# Designing a nanobody against a HigA antitoxin

Our starting design is a 126-residue nanobody, and its target is a bacterial HigA family addiction module antitoxin.

Target sequence: MSMYNPPHPGQFIKEVYLEELGISEREVAHKLKVAPSTFHRLVAGKISLTPEMALRLSKTLGRTPES

Starting nanobody: QVQLVESGGGLVQAGGSLRLSCAVSGRLFRAMFVGWFRQAPGKEREFVAGINPSGSTTYVADSAKGRFTISRDNAKNSVYLQMDSLKPEDTALYYCAAILFPVSGTYYDEKYYAYWGQGTQVTVSS

Predicted complex (target, then binder):
Amino acid sequence: MSMYNPPHPGQFIKEVYLEELGISEREVAHKLKVAPSTFHRLVAGKISLTPEMALRLSKTLGRTPES
Amino acid sequence: QVQLVESGGGLVQAGGSLRLSCAVSGRLFRAMFVGWFRQAPGKEREFVAGINPSGSTTYVADSAKGRFTISRDNAKNSVYLQMDSLKPEDTALYYCAAILFPVSGTYYDEKYYAYWGQGTQVTVSS
């Protein structure tokens, strides 16, 4: 069972960076040092969220000032 | 930045109760899975309890089932661990920790928690 219950982890990731932090998909990809196309595919659900990437994303977004 | 601060630890007699609090900064709290870990002297840190973002699902380690209850108050950005029927073996440093993007099967494993408090001591005397 998932630790929380979103319909898709990419949708939840997008809600965090856009709704809560107010930054673009491109800015997140830059902060993660991943290709914008790779991050887009993650958010769109075209590739899986690995535990390593989830941890990196958490650390990256947890450091971003909230607007 | 996300910051976690535990409080509520102390000395209590066996059979007693304590309530631990974890205050989490910022608006990302409502999206986080929050867990409690503990570390007794000479032992590895172990998962105690966890709660999903909505508070609808909780997890409690076998050693604490029926005695510990985890809850959250999203209006206060806080998670609580109610510890009843305490035993000397519950003596430990208790940490709250959080995951923003949990992946299935990761919530028992401390290495996947991105955010950690500094811990609050619980001591249960005989």

We number sequentially along each chain, rather than by an antibody scheme. All structures and binding effects here are computed, and none has been tested experimentally.

The nanobody sits against a largely helical surface. Its CDR3 sets Phe101 among the target's Phe12, Ile13, Val16, Leu57, Ser58 and Leu61, and rests Val103, Thr106 and Tyr112 against target Pro51. In CDR1, Arg27 and Arg30 form salt bridges with target Glu20. This is our first running best.

## 1. R27S, F101H and Y112P

Together, R27S, F101H and Y112P are predicted to bind far more loosely. No reliable pose emerges, so we reason from what disappears: a salt bridge to target Glu20, a nonpolar ring in the target's hydrophobic patch, and a tyrosine against its Pro51. Any of these could matter.

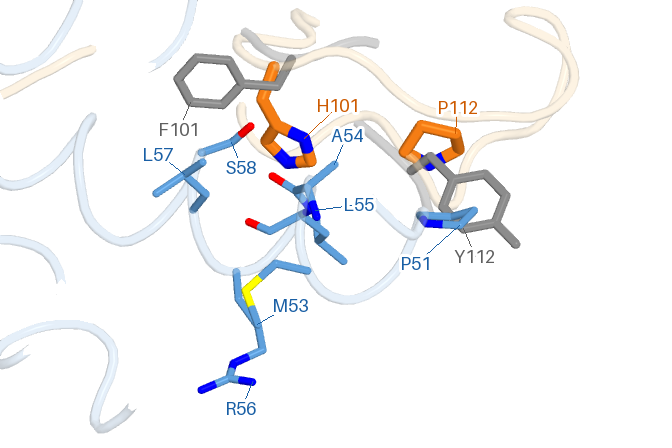
F101H and Y112P overlaid on the earlier pose near target Pro51, Leu57 and Ser58, with old side chains gray, new ones orange and target residues blue. Dashes in these pictures mark polar contacts in a single prediction; some don't hold up in repeat predictions, and the text doesn't count them.

## 2. G26Y and L28R

The predicted outcome of G26Y with L28R is a loss. In CDR1, Gly26 grazes target Glu66 and Leu28 leans on target Glu20. Arginine might seem a natural partner for those acids, but the variant's placement is uncertain, so we cannot claim a new salt bridge.

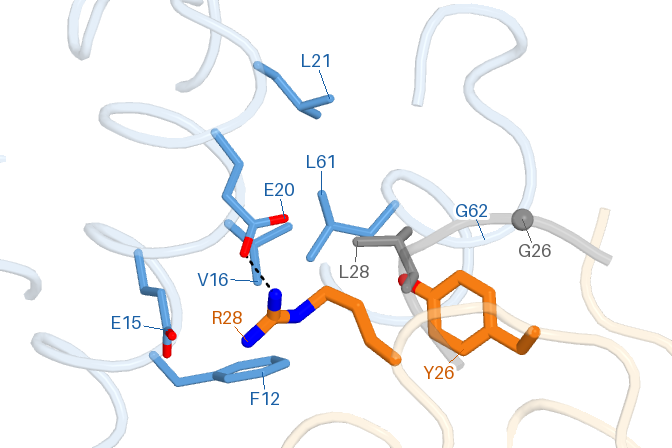
G26Y and L28R near target Val16, Glu20 and Leu21.

## 3. L28G, V103M and Y112N

The combination of L28G, V103M and Y112N is likely very detrimental to binding. The model cannot settle on a pose. Binder Val103 and Tyr112 both cover target Pro51, so changing them while removing the side chain of Leu28 may disturb both loops' footing.

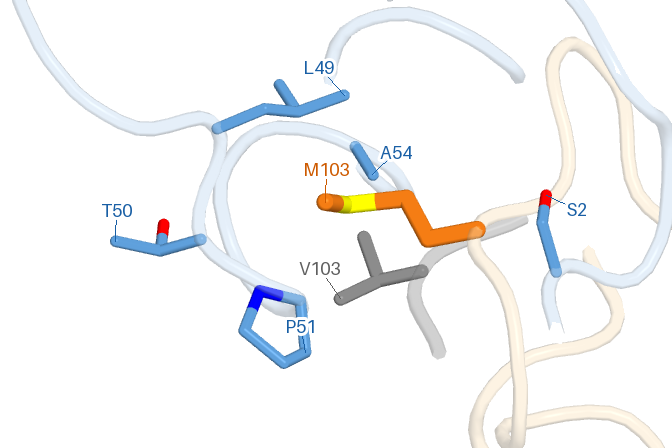
V103M overlaid on the earlier pose beside target Leu49 and Pro51.

## 4. R27H and L100R

With R27H and L100R, predicted binding gets much worse. We have no trustworthy geometry, but histidine is a poor replacement in the salt bridge to target Glu20. Meanwhile, arginine brings charge to where binder Leu100 meets target Ser58, beside the hydrophobic patch.

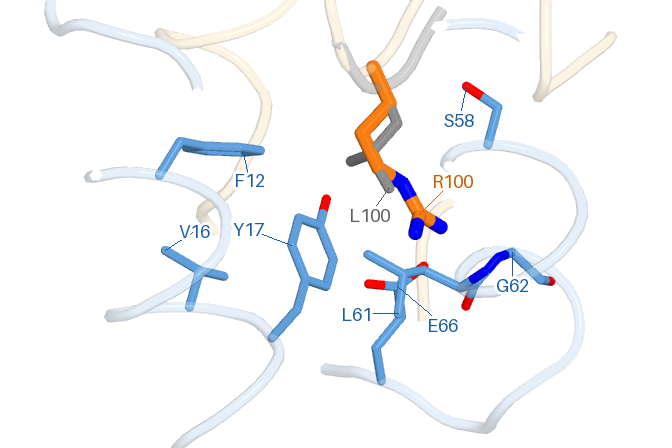
L100R near target Phe12, Ser58 and Leu61.

## 5. T57N and Y112Q

T57N and Y112Q are predicted to weaken binding, and they leave the pose unresolved. Binder Thr57, in CDR2, has no lasting contact to lose. That makes the missing ring against target Pro51 the likelier cause, since aromatic faces pair well with proline.

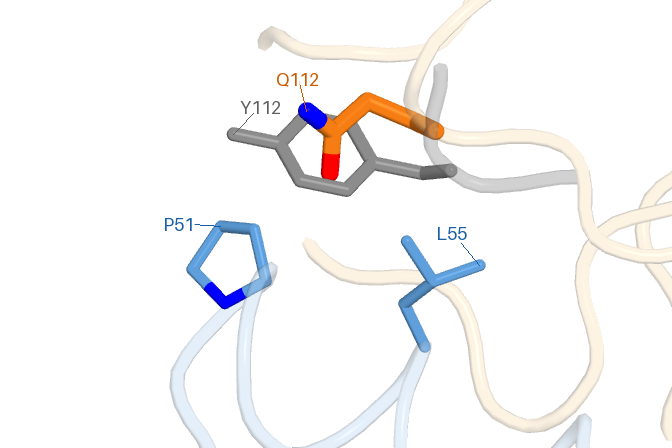
Y112Q beside target Pro51 and Leu55.

## 6. M32L and P53A

With M32L and P53A, the nanobody is predicted to bind more tightly. Binder position 32 makes no stable contact either way, and position 53 merely shifts from brushing target Tyr4 to brushing Met3. The contacts do not explain the gain, but both substitutions enter the running best.

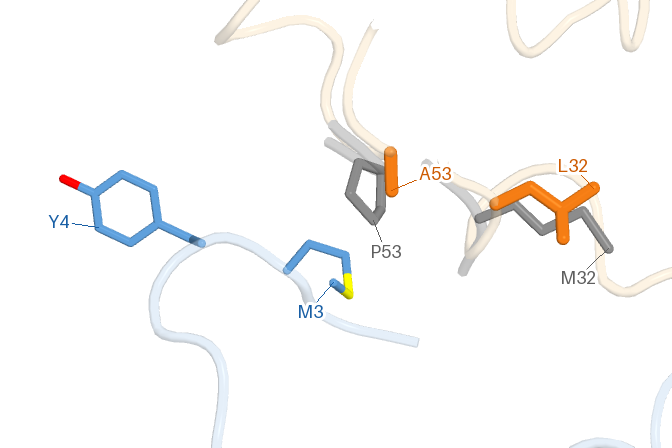
M32L and P53A with target Met3 and Tyr4.

## 7. G26S and F101L

The modeled outcome of G26S with F101L is a loss. Binder Ser26 gains a hydrogen bond to target Glu66. Leu101, however, keeps the target's Phe12, Ile13 and Leu57 while letting go of Val16, Ser58 and Leu61. The smaller side chain seems to underfill this patch, although Ser26 could share the blame.

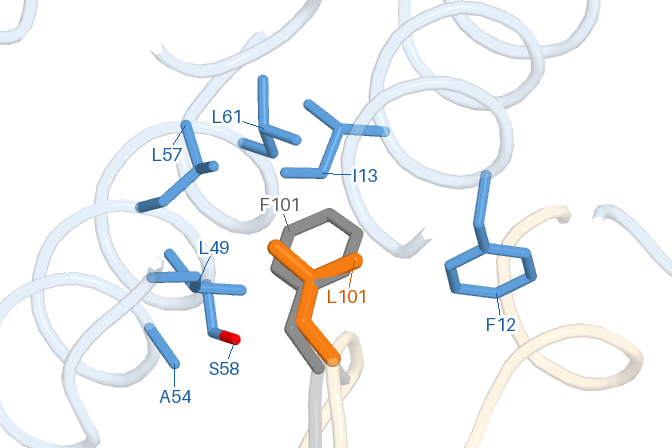
F101L among target Phe12, Ile13, Leu57 and Leu61.

## 8. A31S, I99T and D109N

A31S, I99T and D109N together are likely beneficial for binding. Binder Ser31 touches target Phe12 more lightly than alanine does, and position 109 still has no lasting contact. But Thr99 now hydrogen-bonds to target Ser58, as does the backbone of binder Leu100, and binder Tyr115 gains contact with target Lys59. Better anchoring along this helix is a plausible explanation, and we carry all three forward.

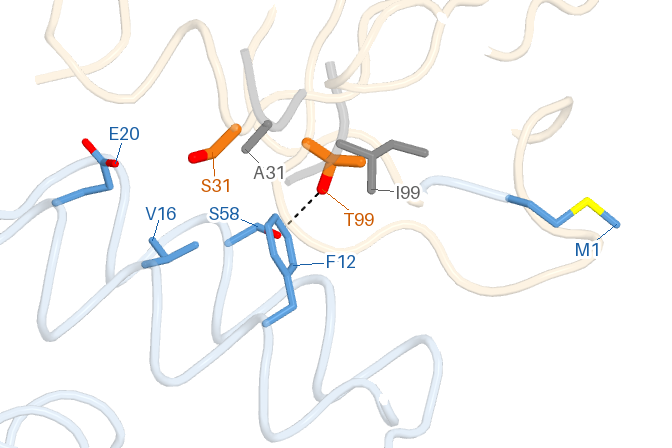
A31S and I99T with target Phe12, Val16, Glu20 and Ser58.

## 9. S31A and Y112G

When it comes to S31A and Y112G, computed binding gets far worse. The restored Ala31 meets target Phe12 and Tyr17, but Gly112 gives up the tyrosine's contact with target Pro51 and its hydrogen bond to Glu52. Binder Phe101 also slips from target Phe12 and Val16 toward Tyr17 and Leu49, suggesting a less favorable seating.

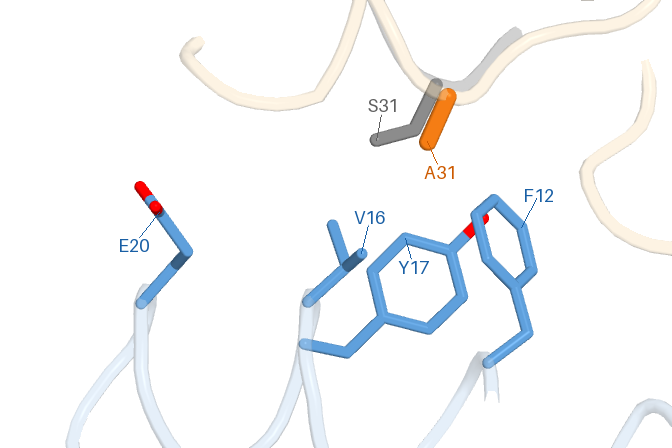
S31A near target Phe12, Val16 and Tyr17.

## 10. N52S and S54R

N52S and S54R are predicted to leave binding about unchanged. Binder Asn52 only skims target Met1, and neither new CDR2 side chain holds a contact, which fits a peripheral role. We keep the running best.

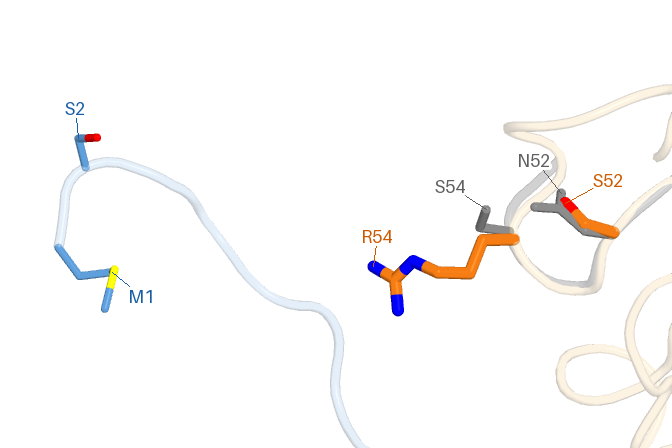
N52S and S54R with target Met1 and Ser2.

## 11. G26D and Y112V

With G26D and Y112V, we expect much looser binding. The pose is uncertain, but aspartate could repel nearby target Glu66. Valine, though hydrophobic, offers neither a ring for target Pro51 nor a hydroxyl for Glu52.

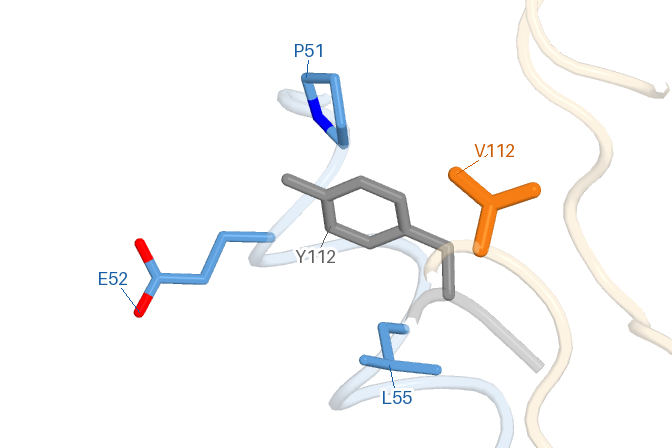
Y112V near target Pro51, Glu52 and Leu55.

## 12. Y112V and A114E

The predicted outcome of Y112V with A114E is a large loss, without a dependable pose. Binder Ala114 lies against target Ser58 and Lys59, where glutamate might pair with the lysine or simply crowd the helix. With the tyrosine also gone, we cannot judge it separately.

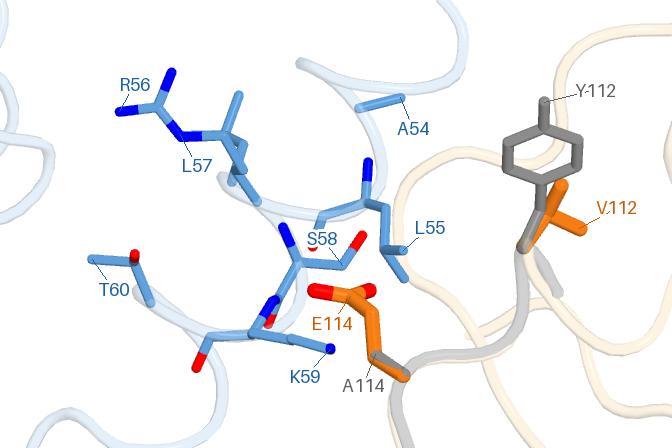
Y112V and A114E overlaid on the earlier pose near target Leu55, Ser58 and Lys59.

## 13. S54V and Y115F

S54V with Y115F is likely beneficial for binding and becomes the running best. Binder Val54 makes no lasting contact. Phe115 keeps its ring against target Ser58, Lys59 and Gly62, but loses the tyrosine's hydrogen bonds to the target backbone. Those bonds appear dispensable, though the contacts leave the improvement unexplained.

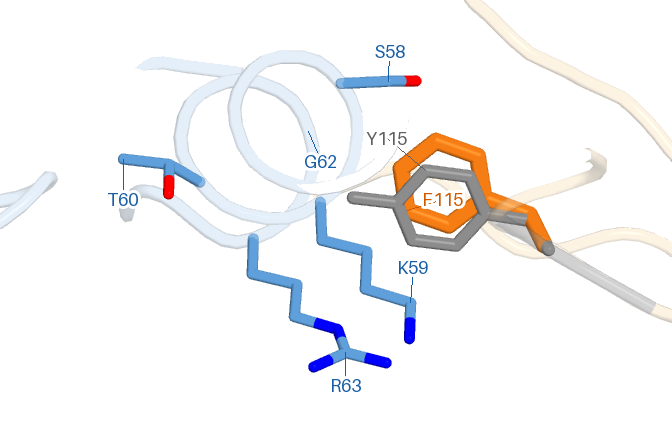
Y115F against target Ser58, Lys59 and Gly62.

## 14. G26L, L28V and F115W

With G26L, L28V and F115W, predicted binding gets much worse, and no convincing pose remains. Binder Leu28 now rests against target Leu21 and Ser67, which valine may struggle to reach. The other substitutions add bulk beside the target's Ser67 and Gly62, where room may be limited.

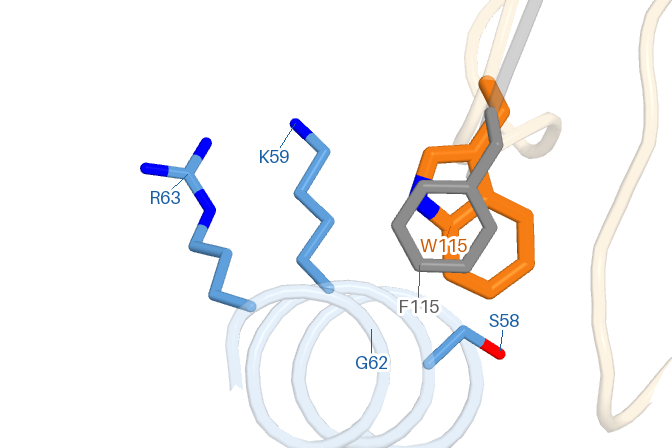
F115W near target Ser58, Lys59, Gly62 and Arg63.

## 15. Y112G and F115Y

Y112G and F115Y are predicted to weaken binding. Binder Tyr115 recovers its hydrogen bonds to the backbone of target Ser58, Lys59, Gly62 and Arg63, while Gly112 leaves Pro51 and only brushes Leu55. Extra hydrogen bonds, then, do not guarantee a better design.

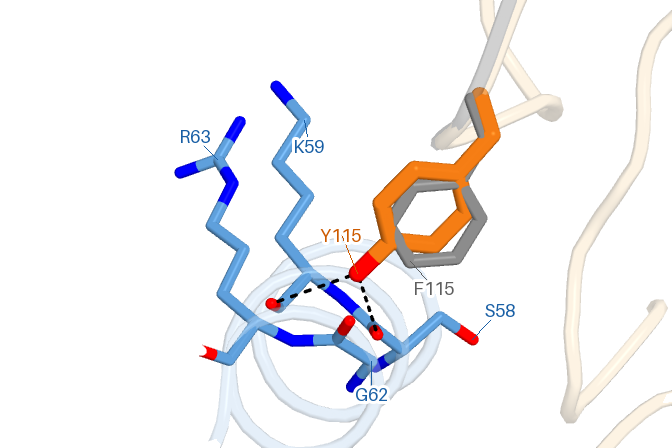
F115Y beside target Ser58, Lys59, Gly62 and Arg63.

## 16. G26H and S104M

With G26H and S104M, the modeled nanobody binds far more loosely. Binder His26 only grazes target Gly62 and Thr64, and Met104 finds no stable partner. Meanwhile, binder Gln1, Arg27 and Leu28 all lose hold of target Ser67. Perhaps position 26 needs glycine's flexibility, but we cannot separate the substitutions.

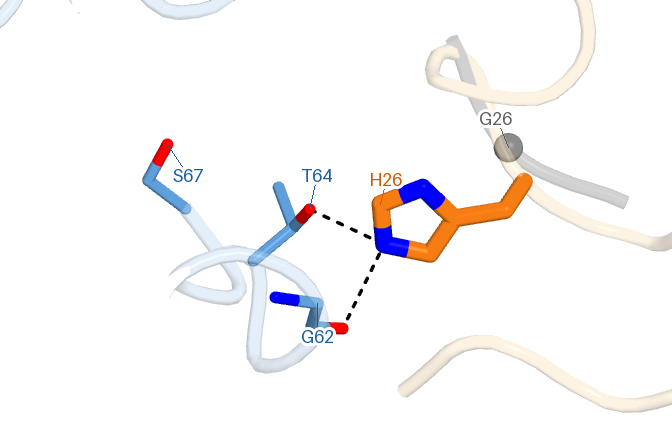
G26H near target Gly62, Thr64 and Ser67.

## 17. Y59H, S104G and Y113R

The computed outcome of Y59H, S104G and Y113R is a loss. Binder positions 59 and 104 make no lasting contact, and Arg113 skims target Leu55 as tyrosine does. CDR1 and Gln1 again release target Ser67, with CDR1 turning to Glu66 and Glu20, so the effect may be indirect.

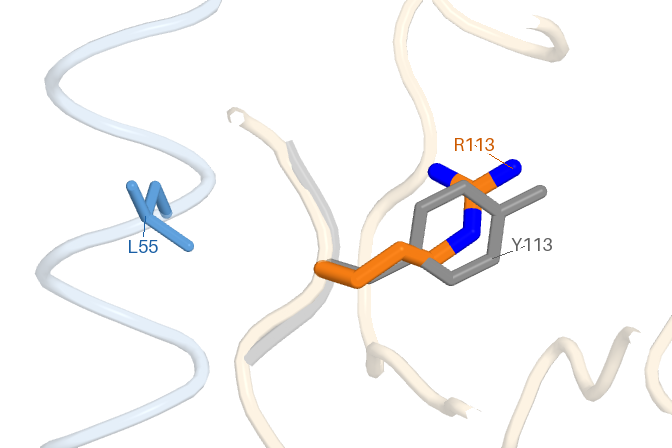
Y113R beside target Leu55.

## 18. S104L and Y113L

S104L with Y113L is likely detrimental to binding. Binder Leu104 finds no partner, Leu113 only brushes target Leu55, and the contacts with target Ser67 disappear. That release accompanies every substitution of binder Ser104, hinting that the serine helps set the pose, although it never changes alone.

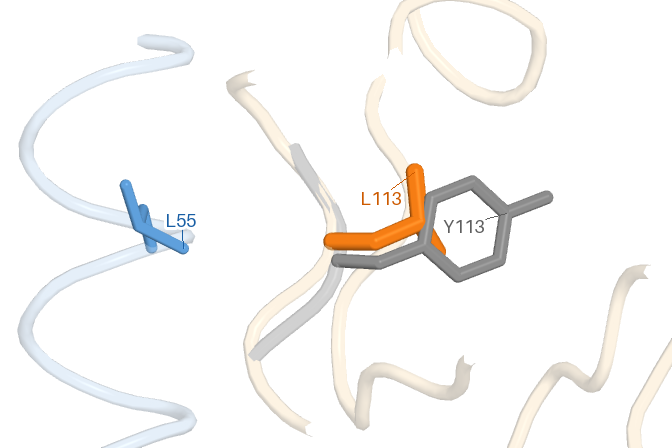
Y113L beside target Leu55.

## 19. L28G and Y112R

With L28G and Y112R, expected binding gets far worse, and the placement is uncertain. Glycine removes the side chain facing target Leu21 and Ser67, while arginine replaces the ring against target Pro51. Again, both loops may lose support.

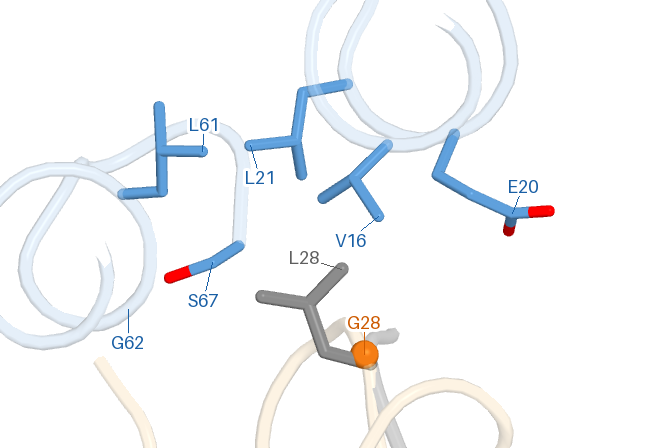
L28G overlaid on the earlier pose near target Glu20, Leu21 and Ser67.

## What this target wants

The overall best is design 13, which carries A31S, M32L, P53A, S54V, I99T, D109N and Y115F. It has a confidently modeled interface and is predicted to bind far better than the start.

Final nanobody: QVQLVESGGGLVQAGGSLRLSCAVSGRLFRSLFVGWFRQAPGKEREFVAGINAVGSTTYVADSAKGRFTISRDNAKNSVYLQMDSLKPEDTALYYCAATLFPVSGTYYNEKYYAFWGQGTQVTVSS

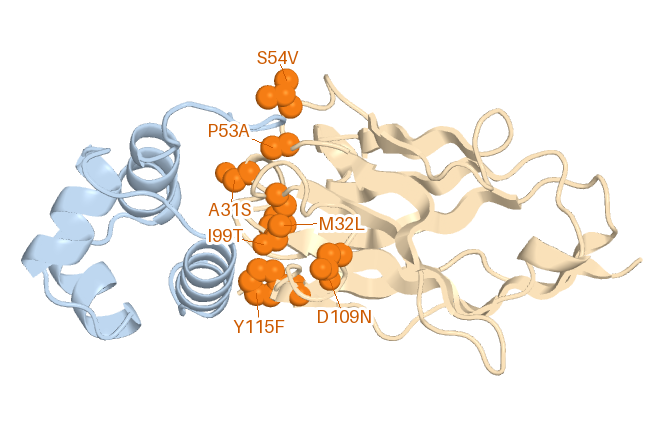
The final complex, with the target pale blue, the binder pale orange and side chains that differ from the start as orange spheres.

The predictions favor an interface carried by CDR3. Binder Phe101 supplies a large nonpolar ring for the patch around target Phe12, Ile13, Val16, Leu57 and Leu61, with binder Leu100 alongside. Target Pro51 is covered by binder Val103, Thr106 and the aromatic Tyr112. Along the target helix from Ser58 to Gly62, the favored design offers a hydrogen bond from Thr99, a small Ala114 and the ring of Phe115.

At the edge, the predictions favor Gly26, Arg27 and Leu28 in CDR1. Arg27 now hydrogen-bonds to the backbone of target Glu20 and Ser67, while the hydrophobic Leu28 meets target Leu21.

They argue against replacing binder Tyr112, Gly26, Leu28 or Ser104, shrinking Phe101, or putting charge at position 100. Because every design changes several residues together, these are patterns across designs, and no single substitution's effect is isolated.